# Side-chain substitutions in a minibinder against aminodeoxychorismate/anthranilate synthase component II

The starting design was a 66-residue minibinder that laid a loop and two helices against its target, aminodeoxychorismate/anthranilate synthase component II from a Flavobacteriales bacterium. All structures and binding effects were model predictions, and experiments might show otherwise.

Target sequence: MKVLIIDNFDSFTYNLHHYVREFVEDCVVVRSNQISEVDIKNYDKIILSPGPSLPYNHPVIFDVLKRFSKTKSILGICLGHQAIVEFFDGKLENLQDVKHGISSENQIIEDDSIFQGMSKEFKIAHYHSWVAERHSLPNCLLITSENKDGLIMSVSHQRYDVKGIQFHPESVLTDNGKLIIKNWLFS

Starting design: QNNYNYPGGRTKEEYKVLLQMEHYRAVKFYLEHRIGEPGYEQKYNYVQEQLEYLEDQLLELYEARQ

Computed backbone of the complex, before any changes:
């Protein structure tokens, strides 16, 4: 199994890499502005990292989704999740009153392989002022978890192996974040 | 002697660095809602420098495991 992490200029990318490397020897990190240095076809699974700003500032993510969403296993985290939502014609909405560094309760609302062995409720870390808008979420994206305020925290494409999580599994403030990564790797 | 008893199978040193990184991630996110306030760029640059330093320390700790 070969895993590619596309780094969208996130300070925590190598914590993700460390989690993946515990289970998989062949894991490469490439910055999104250096994507031409790798042949994405050679990888089985792709992580789209967190990153600053909004998805429209990261056009490489949309190119990867366009080329590989039907044929590769893709996990989008925070920014990467938001890009997946927009790629499938969902919209994002701005949160007015977001507190930084908050751990909150997440609840699994649909079975998903990434949550195998997880409690139905678990603490998550989130650092975002934008979330997927429920009203505009396309039918092809199933909501798989929500926080206690009803904000969408994870989605899974119903046909393709494409999943998004709004929270940070790489954070020490997220309960069992490493298990989520392991479950995705072997799903 | 390293002890992997901290969350996510981390050593004490790794966990301390990661907690500091979480602190600065929260401060950086707070600053992003206050663009244009006096001293914003200096504060943002300081936070970014701390995150880069801590990321380098974390990578050294991970490499030492090998």
């Amino acid at each position: 199994m070969k895993v590619l992490i596309i780094d969208n200029f996130d300070s925590f990318t190598y914590n993700l890499h460390h989690y993946v490397r515990e289970f998989v020897e062949d894991c490469v990190v490439v910055r999104s502005n250096q994507i031409s240095e790798v042949d994405i076809k050679n990888y089985d699974k792709i992580i789209l990292s967190p990153g600053p700003s909004l998805p429209y500032n990261h056009p490489v993510i949309f190119d990867v989704l366009k080329r590989f969403s039907k044929t590769k296993s893709i996990l989008g985290i925070c920014l990467g999740h938001q890009a997946i939502v927009e790629f499938f014609d969902g919209k994002l909405e701005n949160l007015q009153d977001v507190k930084h560094g908050i751990s909150s309760e997440n609840q699994i609302i649909e079975d998903d392989s990434i949550f195998q062995g997880m409690s139905k409720e678990f603490k998550i870390a989130h650092y975002h002022s934008w979330v997927a808008e429920r009203h505009s979420l396309p039918n092809c994206l199933l909501i798989t978890s929500e926080n206690k305020d009803g904000l969408i925290m994870s989605v899974s494409h119903q046909r393709y192996d494409v999943k998004g999580i709004q929270f940070h599994p790489e954070s020490v403030l997220t309960d069992n974040g490493k298990l989520i990564i392991k479950n995705w790797l072997f799903s | 002697q390293n002890n992997y008893n901290y969350p996510g199978g981390r050593t004490k040193e790794e966990y301390k660095v990661l907690l500091q990184m979480e602190h600065y991630r929260a401060v950086k996110f707070y600053l992003e809602h206050r663009i244009g306030e006096p001293g914003y760029e200096q504060k943002y640059n300081y936070v970014q420098e701390q995150l880069e330093y801590l990321e380098d320390q974390l990578l050294e700790l991970y490499e030492a495991r090998q």

On the binder's first helix, Glu22 hydrogen-bonded to target Tyr127 and Ser171, while Arg25 formed a salt bridge with target Glu170. The second helix ran along target Ser11, Tyr14 and His18, and the loop's Arg10 reached target Asn15 and Tyr19. Each mutant was built on and compared with the template, the best design so far.

## 1. p.Tyr15Trp + p.Leu19Val + p.Tyr62His

With p.Tyr15Trp + p.Leu19Val + p.Tyr62His in place, predicted binding was weaker than for the starting design. Trp15 still rested on target Val172, but the shorter Val19 scarcely reached it. His62 stayed against target His18 without the hydrogen bond to target Asn15. The individual effects could not be separated.

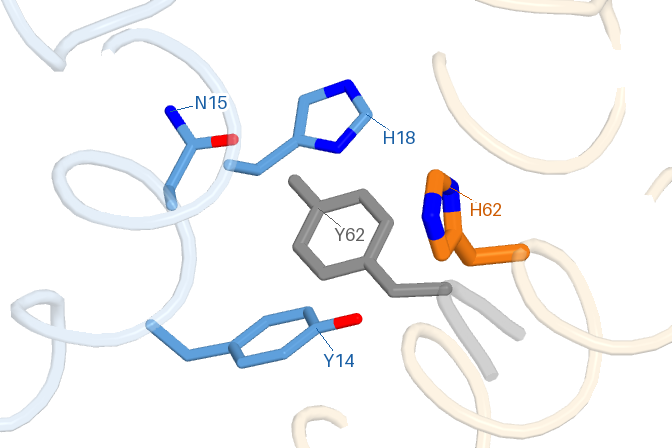
Substitution p.Tyr62His, with the old side chain gray, the new one orange, and target Tyr14, Asn15 and His18 blue. Dashes in these pictures mark polar contacts in a single prediction; the text follows the consensus of the predictions, so the two can differ.

## 2. p.Tyr62Phe

Following p.Tyr62Phe, the complex showed improved predicted binding, and this mutant became the template. Removing the hydroxyl exchanged a hydrogen bond to target Asn15 for packing against it, while contact with target His18 persisted. This surface apparently suited a plain aromatic ring better.

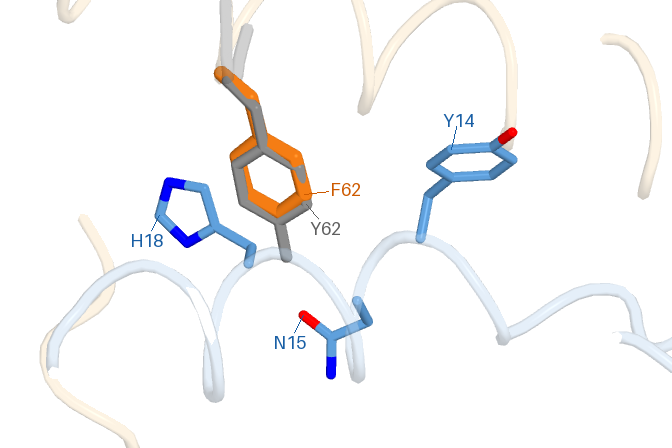
Substitution p.Tyr62Phe beside target Tyr14, Asn15 and His18.

## 3. p.Leu19Lys + p.Arg25Thr + p.Gln48Arg

In brief, the prediction for p.Leu19Lys + p.Arg25Thr + p.Gln48Arg was far worse. The mutant could not be placed reliably on the target. In the template, Leu19 and Gln48 made only marginal contact, whereas Arg25 engaged target Phe12, Tyr127, His168 and Glu170. Losing its reach and charge was a plausible cause, though not one tested alone.

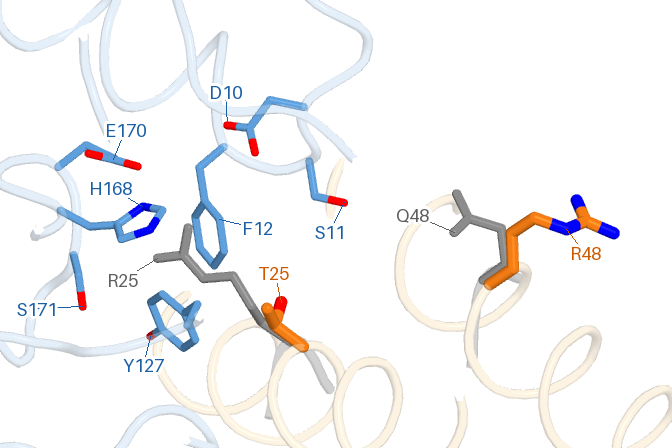
Substitutions p.Arg25Thr + p.Gln48Arg with target Asp10, Ser11, Phe12, Tyr127, His168, Glu170 and Ser171.

## 4. p.Tyr30Asp + p.Glu55Arg + p.Glu63Asp

The combination p.Tyr30Asp + p.Glu55Arg + p.Glu63Asp rendered the modelled binder more potent at binding and was carried forward. Asp30 hydrogen-bonded to target His100, where the template's tyrosine had no lasting contact. Arg55 introduced a potentially repulsive charge near target Arg31, and position 63 remained off the interface. The new bond may have helped, but its contribution was not isolated.

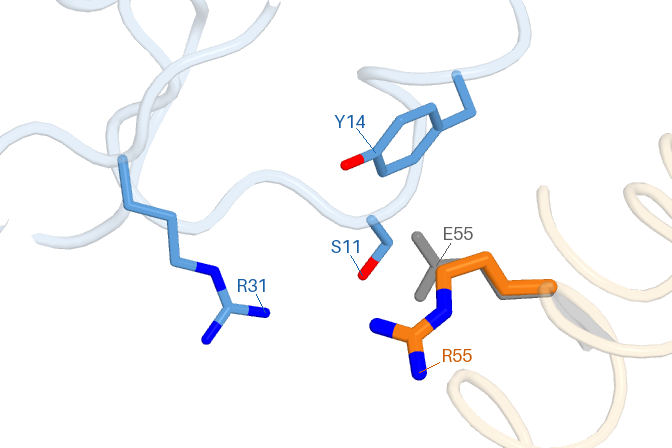
Substitution p.Glu55Arg beside target Ser11, Tyr14 and Arg31.

## 5. p.Leu59Tyr

Introducing p.Leu59Tyr was predicted to lower binding. Both side chains lay against target Tyr14, but binder Leu18 lost contact with target Phe12, as did binder Phe62 with target Asn15. The bulkier ring may have shifted how the helices sat.

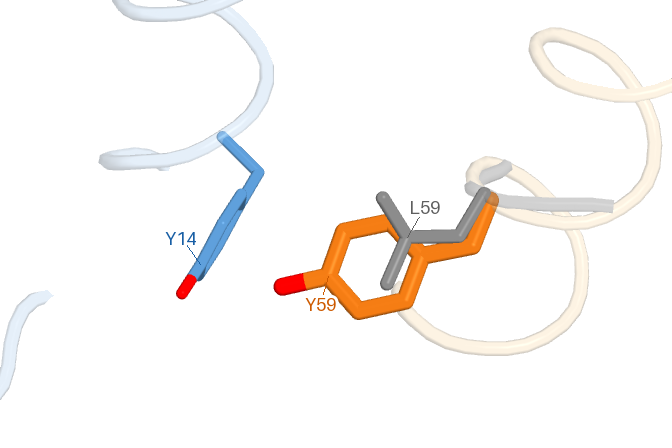
Substitution p.Leu59Tyr beside target Tyr14.

## 6. p.Leu58Asp

Once the binder acquired p.Leu58Asp, the complex was expected to be less stable. Leu58 had only grazed target Asn15, and aspartate made no persistent contact. The cost was perhaps indirect, since aspartate supports helices and hydrophobic packing poorly.

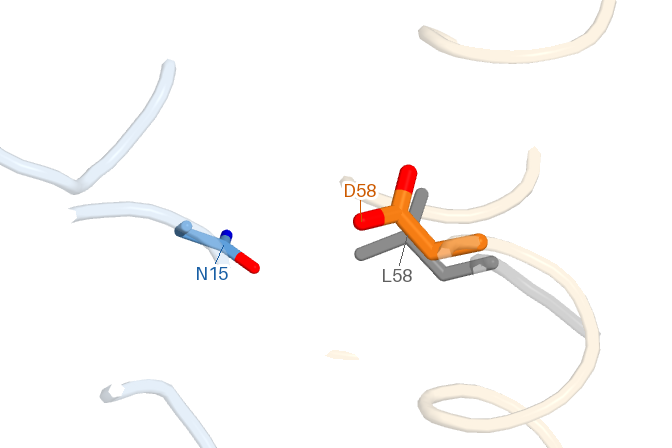
Substitution p.Leu58Asp beside target Asn15.

## 7. p.Leu51Ile

With p.Leu51Ile in place, computed binding was weaker than for the template. The side chain's contact moved from target Ser11 to Phe12. Although contacts formed elsewhere, binder Arg10 lost its bonds to target Asn15 and Glu22, suggesting that branching near the backbone altered the wider fit.

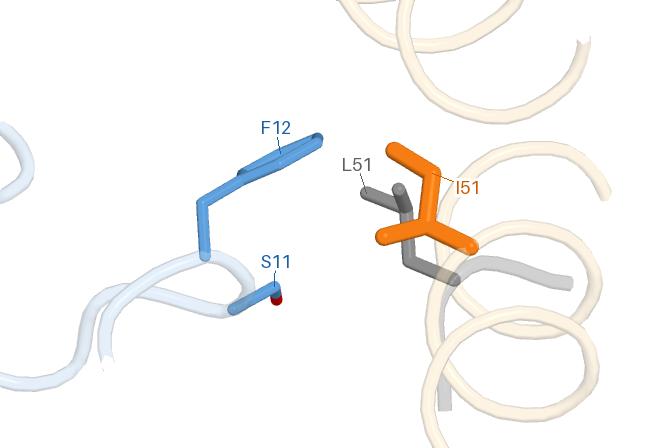
Substitution p.Leu51Ile beside target Ser11 and Phe12.

## 8. p.Phe62Gly

Following p.Phe62Gly, the modelled complex showed impaired binding. Glycine offered nothing to replace the ring's packing against target Asn15 and His18, and may also have loosened the helix. As with p.Tyr62Phe, the result pointed to the value of a nonpolar ring here.

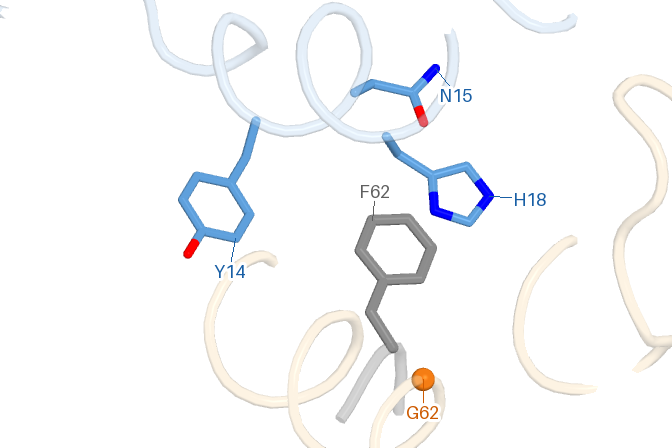
Substitution p.Phe62Gly beside target Tyr14, Asn15 and His18.

## 9. p.Pro7Phe + p.Arg10Thr + p.Met21Thr

Put briefly, p.Pro7Phe + p.Arg10Thr + p.Met21Thr was predicted to be far worse. Phe7 gained packing and a backbone hydrogen bond with target Lys178, and Thr21 kept contact with target Phe12. Thr10, however, lost arginine's interactions with target Asn15, His18, Tyr19 and Glu22. That loss probably contributed, though the other substitutions may have added to it.

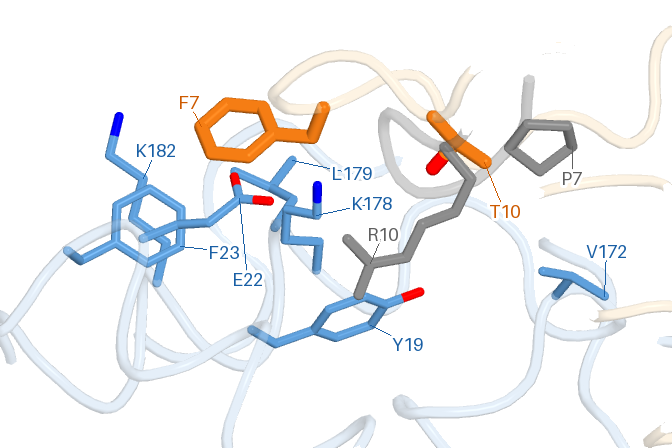
Substitutions p.Pro7Phe + p.Arg10Thr with target Tyr19, Glu22, Phe23, Val172, Lys178, Leu179 and Lys182.

## 10. p.Tyr15Phe

The substitution p.Tyr15Phe left the binder about equally potent in predicted binding and was not retained. Either ring rested on target Val172, so the hydroxyl appeared dispensable.

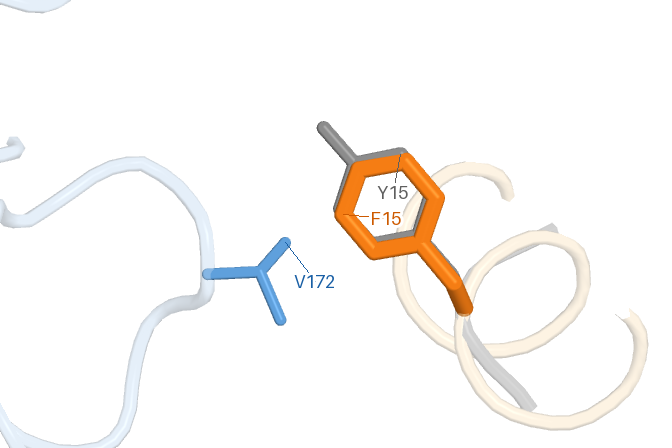
Substitution p.Tyr15Phe beside target Val172.

## 11. p.Arg10Val

Introducing p.Arg10Val lowered computed binding. Arginine had hydrogen-bonded to target Asn15 and His18, lain against target Tyr19 and paired with target Glu22. Valine kept none of these contacts, presumably because it was too short and its side chain could not hydrogen-bond.

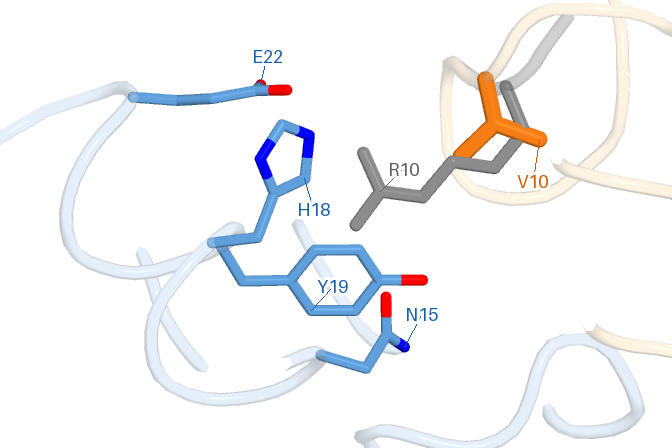
Substitution p.Arg10Val beside target Asn15, His18, Tyr19 and Glu22.

## 12. p.Glu22Ile

Once the binder acquired p.Glu22Ile, the predicted complex was far less stable. Isoleucine still touched target Phe12 and Leu173 but lost the hydrogen bonds to target Tyr127, Ser171 and the Val172 backbone. Hydrophobic contact apparently could not replace the carboxylate's polar network.

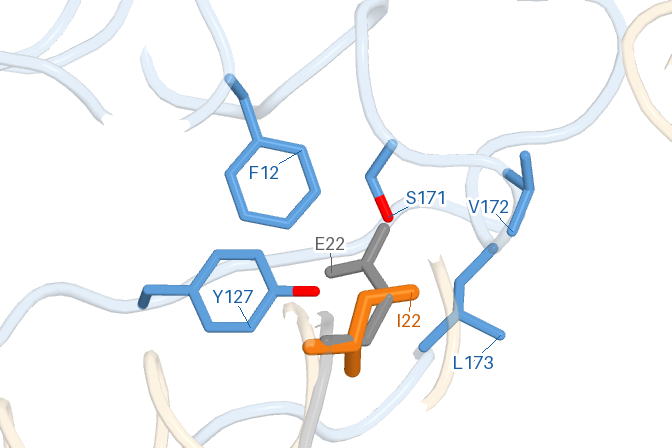
Substitution p.Glu22Ile among target Phe12, Tyr127, Ser171, Val172 and Leu173.

## 13. p.Gly9Trp

With p.Gly9Trp in place, predicted binding was far weaker than for the template. Glycine had only brushed target Lys178. Tryptophan settled against target His18, while binder Arg10 lost its hold on that residue and on target Glu22. The indole may have displaced its neighbour, or the loop may have needed glycine's flexibility.

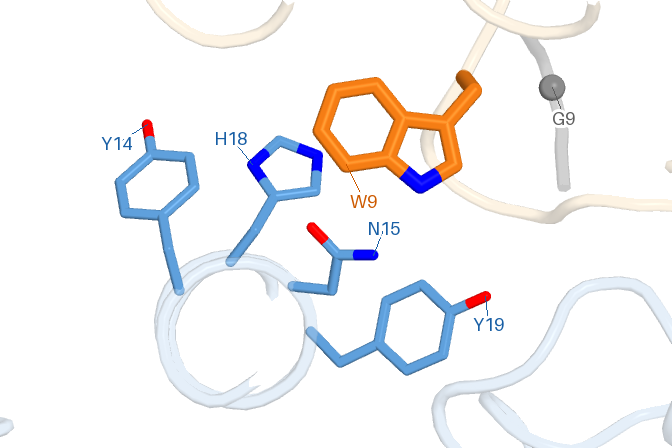
Substitution p.Gly9Trp, with the old binder laid onto the new pose, beside target Tyr14, Asn15, His18 and Tyr19.

## 14. p.Arg10His

Following p.Arg10His, the complex showed improved computed binding, and this mutant became the template. Histidine kept the hydrogen bond to target Asn15 and the packing against target Tyr19, to which it added a hydrogen bond. It gave up contact with target His18 and the salt bridge to target Glu22. A polar ring that fitted this site seemed to matter more than arginine's charge.

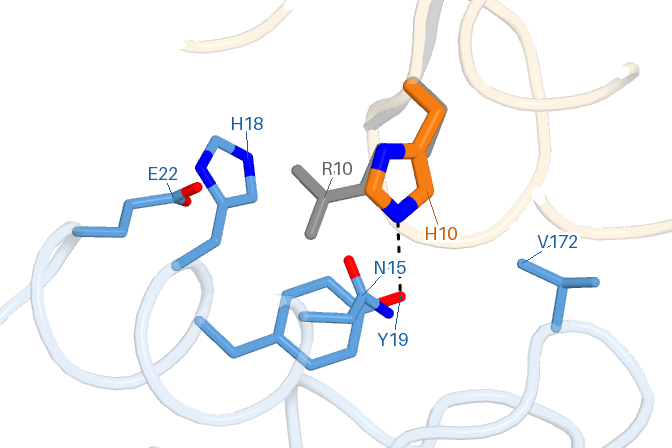
Substitution p.Arg10His beside target Asn15, His18, Tyr19, Glu22 and Val172.

## 15. p.His33Ser

In a word, the predicted effect of p.His33Ser was neutral, and the template stood. The shorter serine lost the hydrogen bond to target Ser129, which therefore seemed to contribute little.

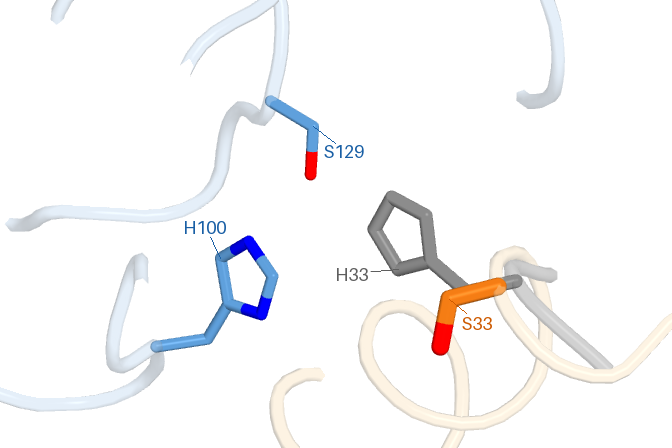
Substitution p.His33Ser beside target His100 and Ser129.

## 16. p.Arg55Gln

The substitution p.Arg55Gln left the binder's expected potency about equal to the template's and was not adopted. Glutamine removed the like charge near target Arg31 and lightly touched target Asp10, Ser11 and Tyr14. Any repulsion had probably been minor.

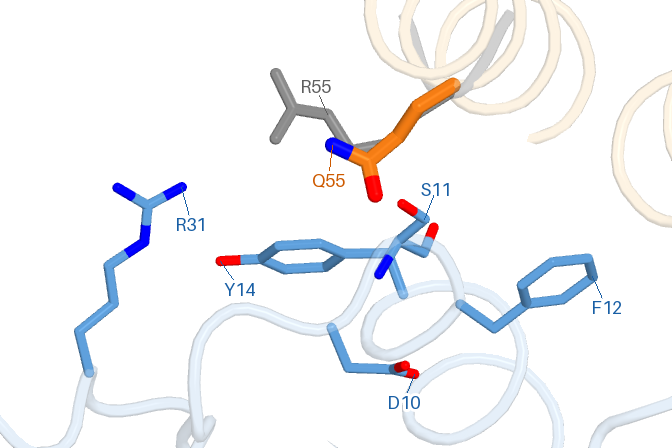
Substitution p.Arg55Gln beside target Asp10, Ser11, Phe12, Tyr14 and Arg31.

## The final design and the target's preferences

The best design carried p.Arg10His + p.Tyr30Asp + p.Glu55Arg + p.Tyr62Phe + p.Glu63Asp. Its predicted binding was far better than the starting design's, and its interface was modelled with confidence.

Final design: QNNYNYPGGHTKEEYKVLLQMEHYRAVKFDLEHRIGEPGYEQKYNYVQEQLEYLRDQLLELFDARQ

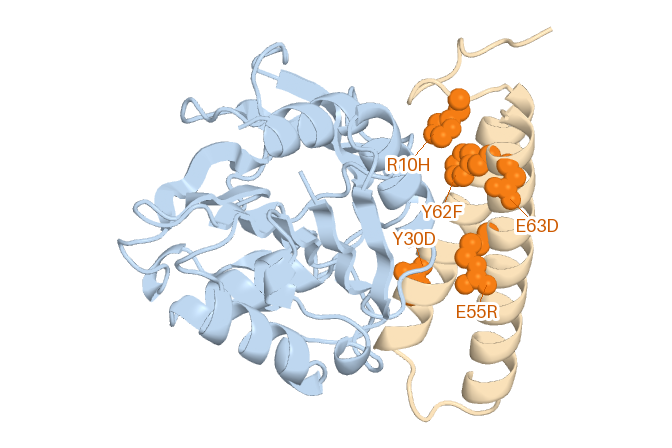
The whole final complex, with the target pale blue, the binder pale orange and side chains that differ from the start as orange spheres.

On the binder's first helix, the predictions favoured a carboxylate at position 22 to bond with target Tyr127, Ser171 and Val172. They were also consistent with a long cation at 25 facing target Glu170 and a hydrogen-bond acceptor at 30 facing target His100, although both inferences rested on combined substitutions. Around target Asn15, His18 and Tyr19, they favoured a hydrogen-bonding ring at binder position 10 and a nonpolar aromatic ring at 62.

Binder positions 15, 33 and 55 tolerated phenylalanine, serine and glutamine, respectively. The predictions disfavoured bulk at position 9, short branched side chains at 10, a hydrophobic replacement at 22 and loss of the ring at 62, and they preferred leucine at 51, 58 and 59 to each alternative tried.